# Designing a nanobody against a DUF2187 protein

The target was a DUF2187 domain-containing protein from Secundilactobacillus, possibly just one domain of it.

Target sequence: MGEMSEIGAGRLVRCQHAQMRKSFIGRVHRVFGNRLVVEVMNFHFHDRRVVEQNQYKMVVEANDAKAMPIISCQQRKG

Starting nanobody: EVQLVESGGGLVQAGGSLRLSCVASGIDVGTAVLAWYRQPPGNERDWVATIIKGSTYYADSVKGRFTVSRDNAKNTLYLQMNSLEPEDTATYYCWDYLDEIWGQGTLVTVSS

The two are predicted to dock like this:
Amino acid sequence: MGEMSEIGAGRLVRCQHAQMRKSFIGRVHRVFGNRLVVEVMNFHFHDRRVVEQNQYKMVVEANDAKAMPIISCQQRKG
Amino acid sequence: EVQLVESGGGLVQAGGSLRLSCVASGIDVGTAVLAWYRQPPGNERDWVATIIKGSTYYADSVKGRFTVSRDNAKNTLYLQMNSLEPEDTATYYCWDYLDEIWGQGTLVTVSS
Repeated sequence: MGEMSEIGAGRLVRCQHAQMRKSFIGRVHRVFGNRLVVEVMNFHFHDRRVVEQNQYKMVVEANDAKAMPIISCQQRKG
Repeated sequence: EVQLVESGGGLVQAGGSLRLSCVASGIDVGTAVLAWYRQPPGNERDWVATIIKGSTYYADSVKGRFTVSRDNAKNTLYLQMNSLEPEDTATYYCWDYLDEIWGQGTLVTVSS
């Protein structure tokens, strides 16, 4: 499984979450099952209240997260 | 609303140095996830570097020669390019990953 096998601790992911109005960027802290605990790194200001209430940590379904390949260690083409 | 404006490109001899700037408005450069890309003539855009908070990441082809930094007071992202080679010739763009916004680009030409 390409996307799930590429998502591990320390990876940056573009995320969606039901409580958030906009997409956000998170860093994977922990992977368990098909869920990710992410640290919120960058978000739109409309979502500030939600992000602060969750102390900058969100649980995201793996299907709602995509690895940011431009930051992946696997960007070594050549 | 969100704008990125690159500058600092020009003609430079191989082995030379150049610093590019990306001035942002509508976002805070200090907290944004930002990247540099480049598009060589007749080719696709290639990833160059990314900055997130205090961490920086580089493509292998530029590692050790290029450095990303930022000046939060000027809301500006920089790309310091040293030991330039002809294959570094490209239009350089900054990219705001969250808002999916490109700048207009700045041309760098490296001559032998």

The site spanned target strand residues L12, R14, F24, I25, R27, M41 and N42, and loop residues S23, F43, H44, Y56 and M68 through S72. Numbering is sequential along each chain, not an antibody scheme. Changes were made in the nanobody's binding loops, CDR1 to CDR3. All structures and binding effects here were computed, and only experiments could confirm them.

## L to F at position 98

The starting nanobody had no reliable pose, so the partners of L98 in CDR3 were unknown. With phenylalanine there, it was expected to be a weaker binder. The pose remained uncertain, leaving no structural explanation.

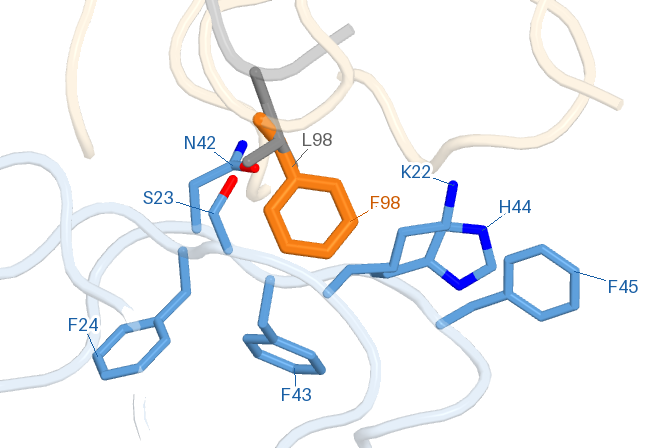
L to F at position 98 near target F24, F43 and H44, with the old side chain gray, the new one orange and target residues blue. The close-ups each come from a single predicted structure, whose polar contacts are dashed; the discussion ignores those that don't recur across predictions.

## V to E at position 33, L to I at position 98

This design put a charge in CDR1 and reshaped the CDR3 leucine, neither position having dependable contacts yet. A weaker binder than the start was predicted. Again no trustworthy pose emerged, and the two effects could not be separated.

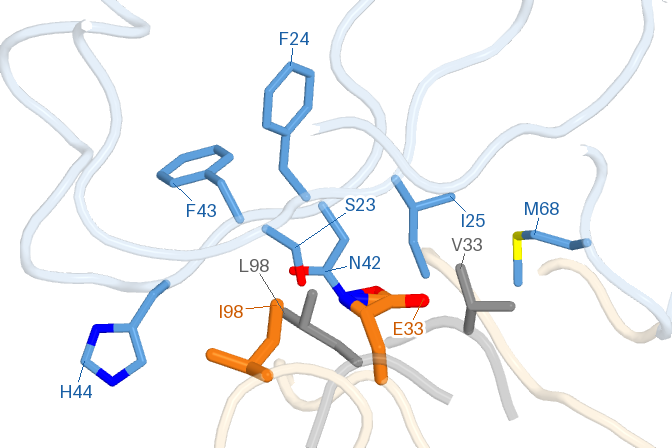
V to E at position 33 and L to I at position 98, with target I25, N42 and F43.

## D to H at position 99

Histidine replaced the acidic D99 of CDR3, whose partners were also unknown. The design was expected to be a stronger binder and became the running best. A pose now emerged, with H99 against target H44. Its ring probably offered a better packing surface than a small carboxylate.

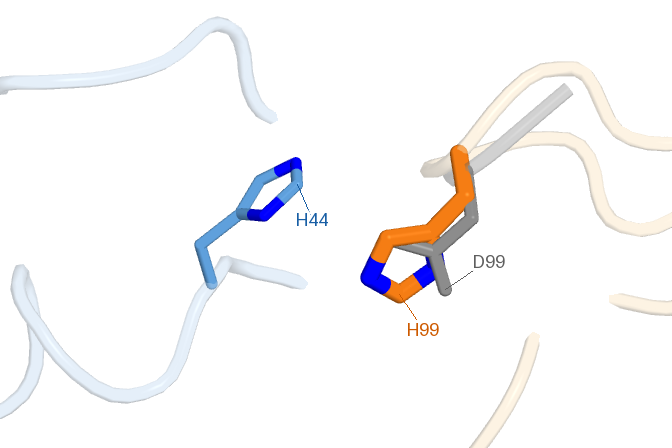
D to H at position 99, with target H44.

## Y to P at position 97, L to Q at position 98

Both original residues made backbone hydrogen bonds to target R14. Y97 also lay against target I25, M68 and I70, and L98 against I25, N42, F43 and H44. The pair of changes was expected to give a much weaker binder. The pose became unreliable, perhaps because proline restricts the backbone, glutamine is polar, or both.

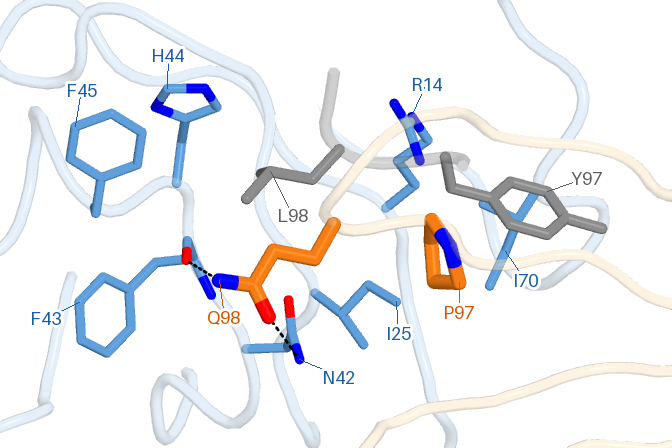
Y to P at position 97 and L to Q at position 98, with target R14, I25 and F43.

## Y to W at position 57

Y57 in CDR2 had no lasting contact with the target. Tryptophan was predicted to bind about equally well and was not kept. The larger ring only grazed target R27 and Q75, apparently too lightly to matter.

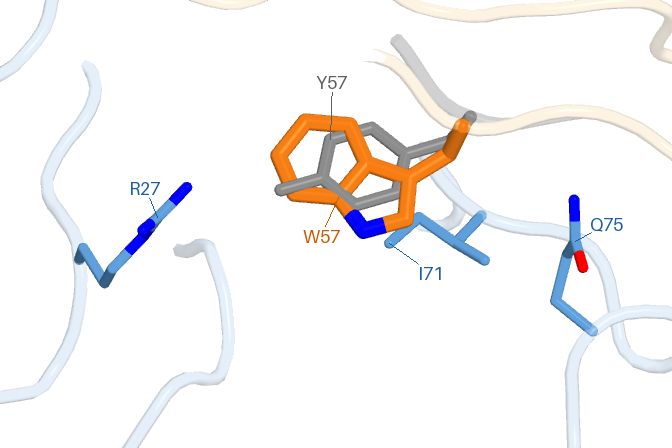
Y to W at position 57, with target R27, I71 and Q75.

## T to W at position 31, L to F at position 98

T31 in CDR1 brushed target N42, while L98 sat in its patch around I25 and F43. With both enlarged, a much weaker binder was expected. No dependable pose remained, and either ring might have crowded the interface.

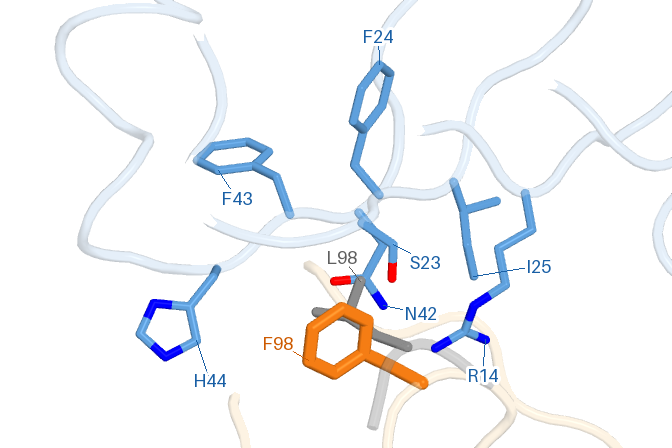
L to F at position 98, with target I25, N42, F43 and H44.

## I to V at position 52

I52 in CDR2 rested on target L12 and M41. Valine, one carbon smaller, was expected to make a stronger binder, and this became the running best. It kept both hydrophobic partners. A more comfortable fit is possible, but the contacts did not explain the gain.

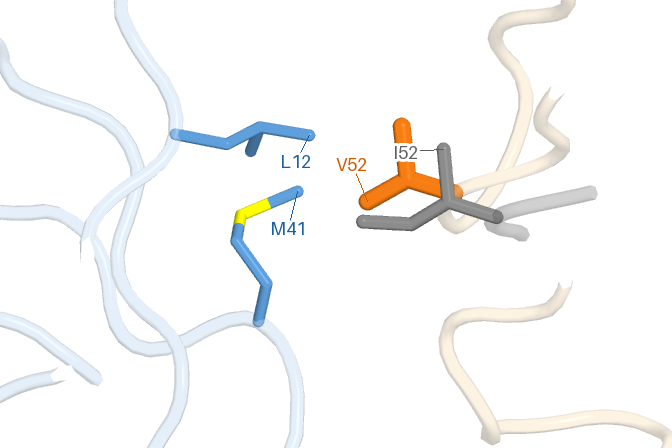
I to V at position 52, with target L12 and M41.

## A to V at position 32

A32 in CDR1 made only glancing contact with target N42. The valine design was expected to be a much weaker binder. Yet V32 pressed against N42, and binder T31 gained a backbone hydrogen bond to it. Branching may have strained the loop, a cost that added contacts would not reveal.

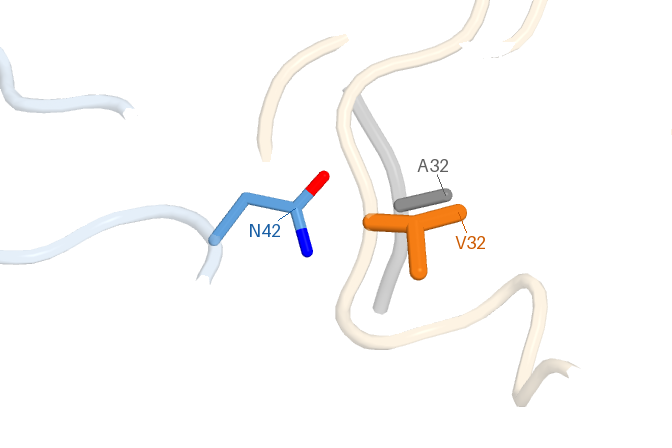
A to V at position 32, with target N42.

## A to S at position 32

The same alanine beside target N42 became serine. Predicted binding was essentially unchanged, so alanine stayed. S32 touched N42 lightly, and binder T31 gained the same hydrogen bond as with valine. Side-chain size, rather than that bond, therefore seemed to separate the outcomes.

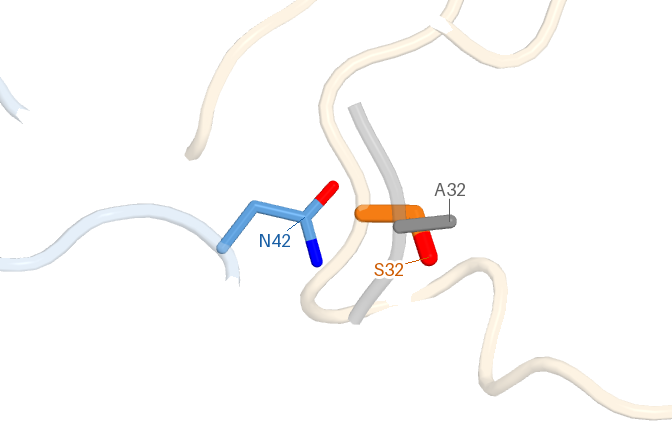
A to S at position 32, with target N42.

## D to Y at position 28, Y to G at position 97

D28 in CDR1 had no steady partner, while Y97 bonded to target R14 through its backbone and leaned on M68. This design was expected to be a stronger binder, and both changes entered the running best. Y28 found no steady partner either. G97 kept the R14 bond, and binder W95 now met M68, suggesting that removing the ring made room.

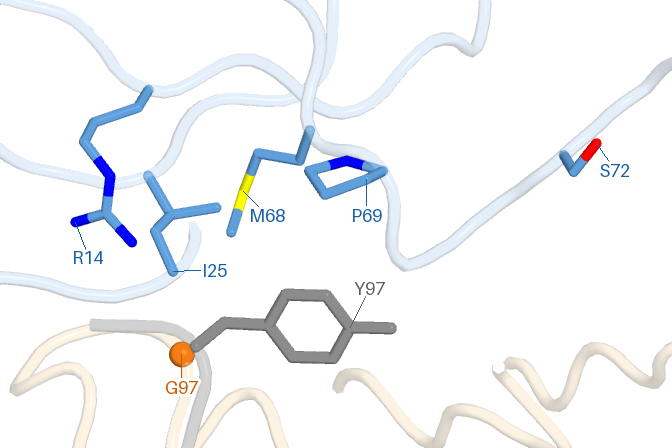
Y to G at position 97, with target R14, I25 and M68.

## K to T at position 53, L to N at position 98

K53 in CDR2 formed a salt bridge with target E39 and lay along M41, while L98 still occupied its patch. Replacing both was expected to yield a much weaker binder. The pose became uncertain, plausibly through losing the charge, the hydrophobic packing, or both.

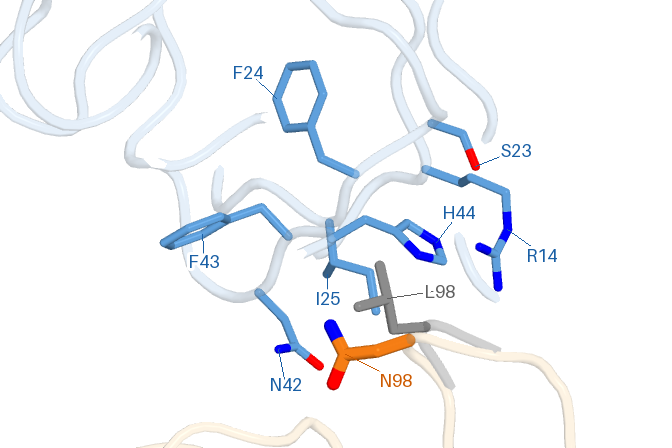
L to N at position 98, laid onto the earlier design's pose, with target I25, N42 and F43.

## G to N at position 97, L to P at position 98

The backbones of G97 and L98 both held target R14. A much weaker binder was predicted for this pair, and no reliable pose was found. Proline lacks a backbone NH and asparagine adds bulk, so either could have disturbed that arrangement.

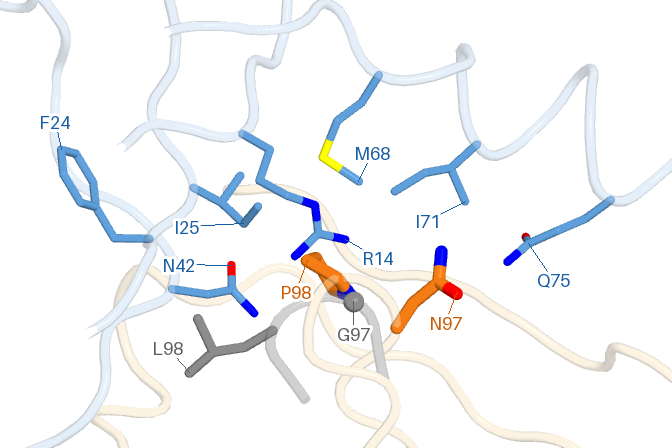
G to N at position 97 and L to P at position 98, with target R14, F24 and I25.

## A to S at position 32, Y to E at position 57

A32 still skimmed target N42, and Y57 by now rested on target I71. Together the changes were expected to give a stronger binder, which became the running best. S32 kept the light touch, while E57 had no steady partner. Serine's earlier neutrality pointed toward glutamate, but that change was never tested alone, and the contacts did not explain the gain.

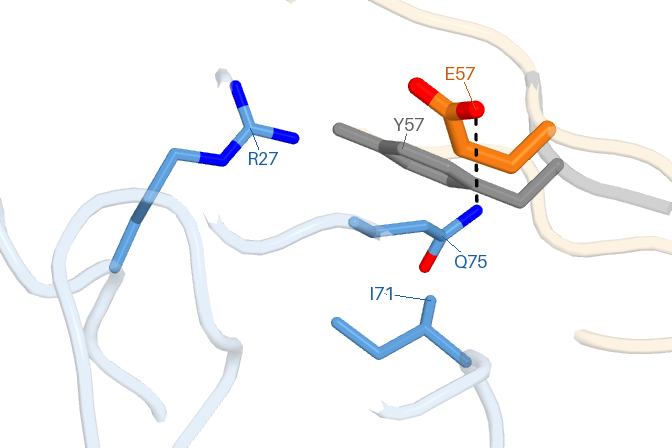
Y to E at position 57, with target R27, I71 and Q75.

## L to E at position 98

L98 now nestled among target F24, I25, N42, F43 and H44. Glutamate there was expected to make a much weaker binder. The design lost its dependable pose, probably because burying a charge in this largely nonpolar patch is costly.

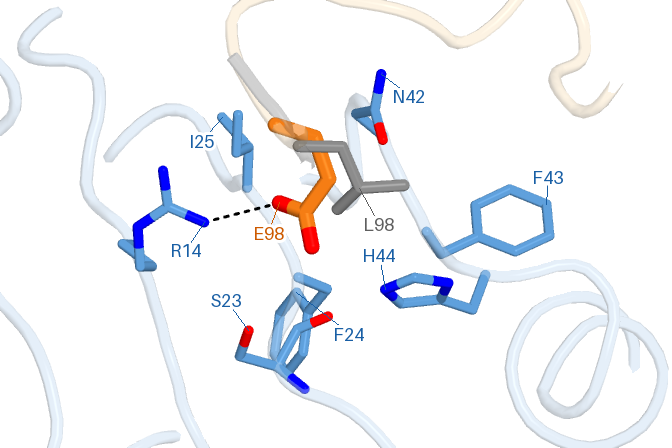
L to E at position 98, with target F24, I25 and F43.

## G to Y at position 97

This change restored the original tyrosine where glycine made only a backbone bond to target R14. The result was expected to be a much weaker binder. Y97 kept that bond and reclaimed M68, but binder W95 lost M68, W47 lost its hydrogen bond to target I70, and T50 lost its packing on I70. The ring apparently displaced more useful contacts, supporting glycine's role in the earlier gain.

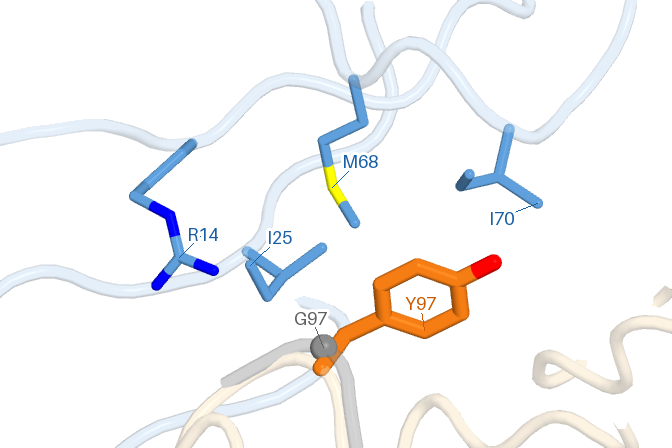
G to Y at position 97, with target R14, M68 and I70.

## L to H at position 98

Histidine replaced the leucine lying against target F24, I25 and F43. The prediction was for a much weaker binder, with no reliable pose. A flat, polar ring probably matched this patch poorly.

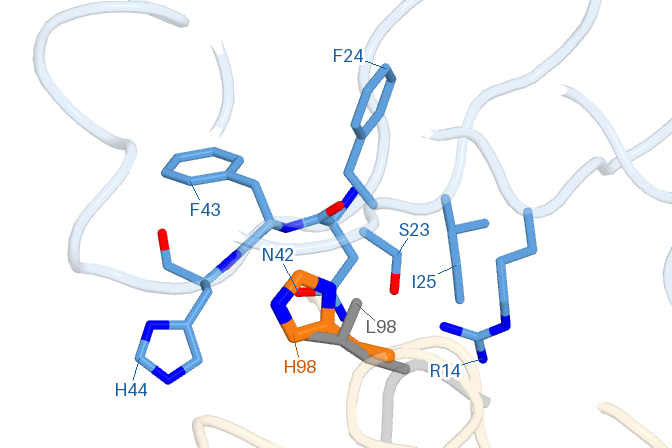
L to H at position 98, with target F24, I25 and F43.

## S to D at position 55, L to F at position 98

S55 in CDR2 just reached target R27, and L98 held its usual patch. This combination was expected to be a much weaker binder, and its pose was uncertain. Phenylalanine had fared poorly before, making it a suspect, though aspartate's share was unknown.

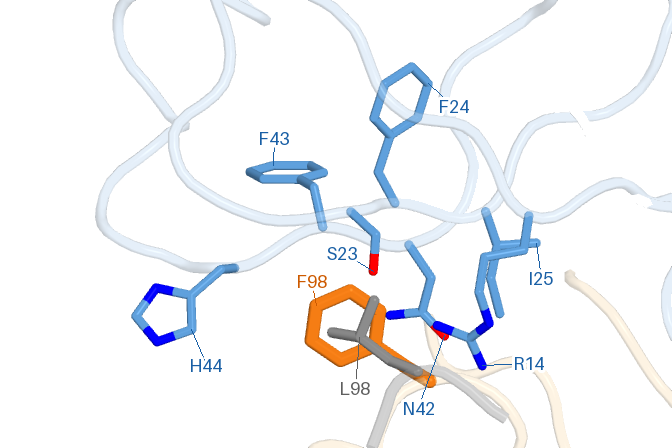
L to F at position 98, with target F24, I25, F43 and H44.

## G to Y at position 97, H to N at position 99

G97 bonded to target R14, and H99 lay against target H44. Changing both gave what was expected to be a much weaker binder. N99 only grazed H44, while Y97 again took M68 and the same W47, T50 and W95 contacts vanished. Tyrosine alone had caused a large predicted loss, so asparagine's cost was unclear.

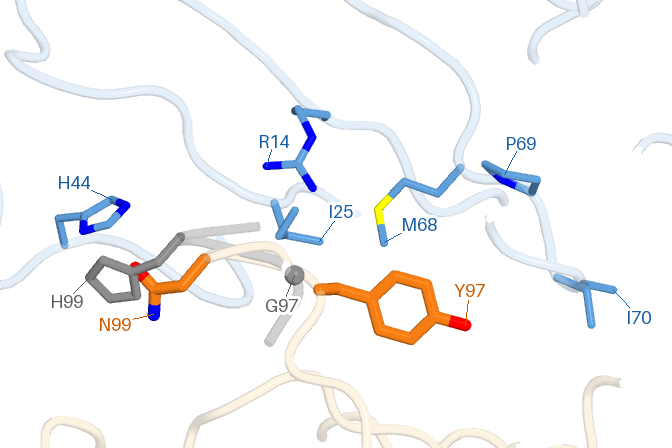
G to Y at position 97 and H to N at position 99, with target R14, H44 and M68.

## L to I at position 98

L98 combined its packing around target F24 and F43 with a backbone bond to R14. Its isomer was expected to be a much weaker binder. I98 kept the packing partners, but its backbone bonded to target H44 instead of R14, and binder W47 and T50 lost contacts with I70. Branching closer to the backbone probably shifted how the nanobody sat.

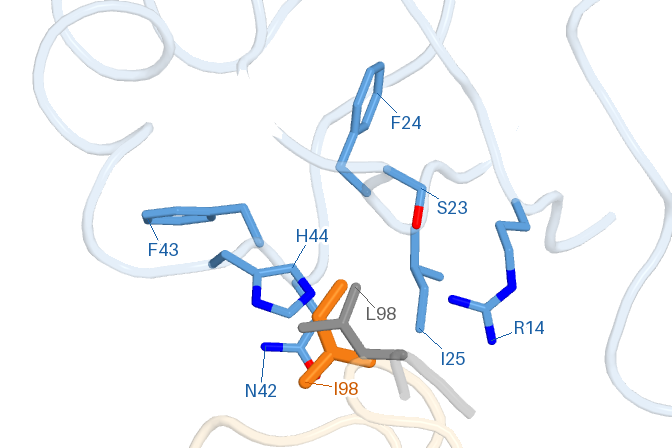
L to I at position 98, with target R14, F24, F43 and H44.

## What this target wants from a binder

The overall best carried Y28, S32, V52, E57, G97 and H99. It was expected to be a much stronger binder than the start, with moderate confidence in its modelled interface.

Final nanobody: EVQLVESGGGLVQAGGSLRLSCVASGIYVGTSVLAWYRQPPGNERDWVATIVKGSTEYADSVKGRFTVSRDNAKNTLYLQMNSLEPEDTATYYCWDGLHEIWGQGTLVTVSS

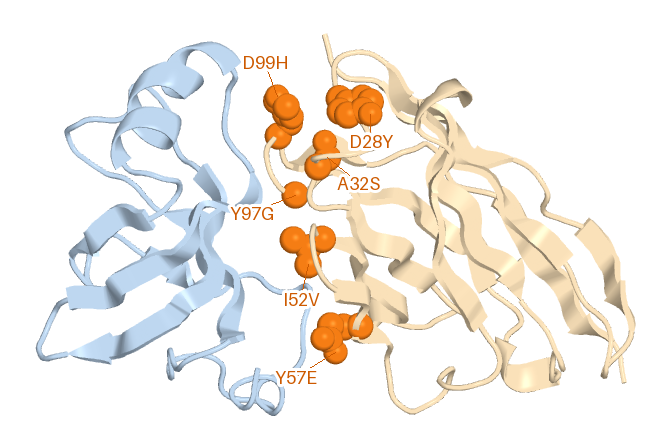
The whole final complex, with the target pale blue, the binder pale orange and side chains differing from the start as orange spheres.

The predictions favored a CDR3 with glycine at 97 and leucine at 98, both bonding through the backbone to target R14. Leucine filled the patch around target F24, I25 and F43, a histidine ring at 99 met target H44, and binder E100 formed a salt bridge with R14.

A second anchor was the target's M68 to I71 loop. Binder Y37, W47, T50 and W95, mostly aromatic, packed against it, and the first three hydrogen-bonded to its backbone. These four and E100 were never varied. Binder V33 met target I25 and N42, while V52 and K53 covered target M41, with valine preferred over isoleucine at 52.

The predictions argued against bulk at 97, anything larger than alanine or serine at 32 judging by valine, and every replacement tried for L98, though several were tested only in pairs. Added local contact was a poor bargain when it cost the hold on target I70.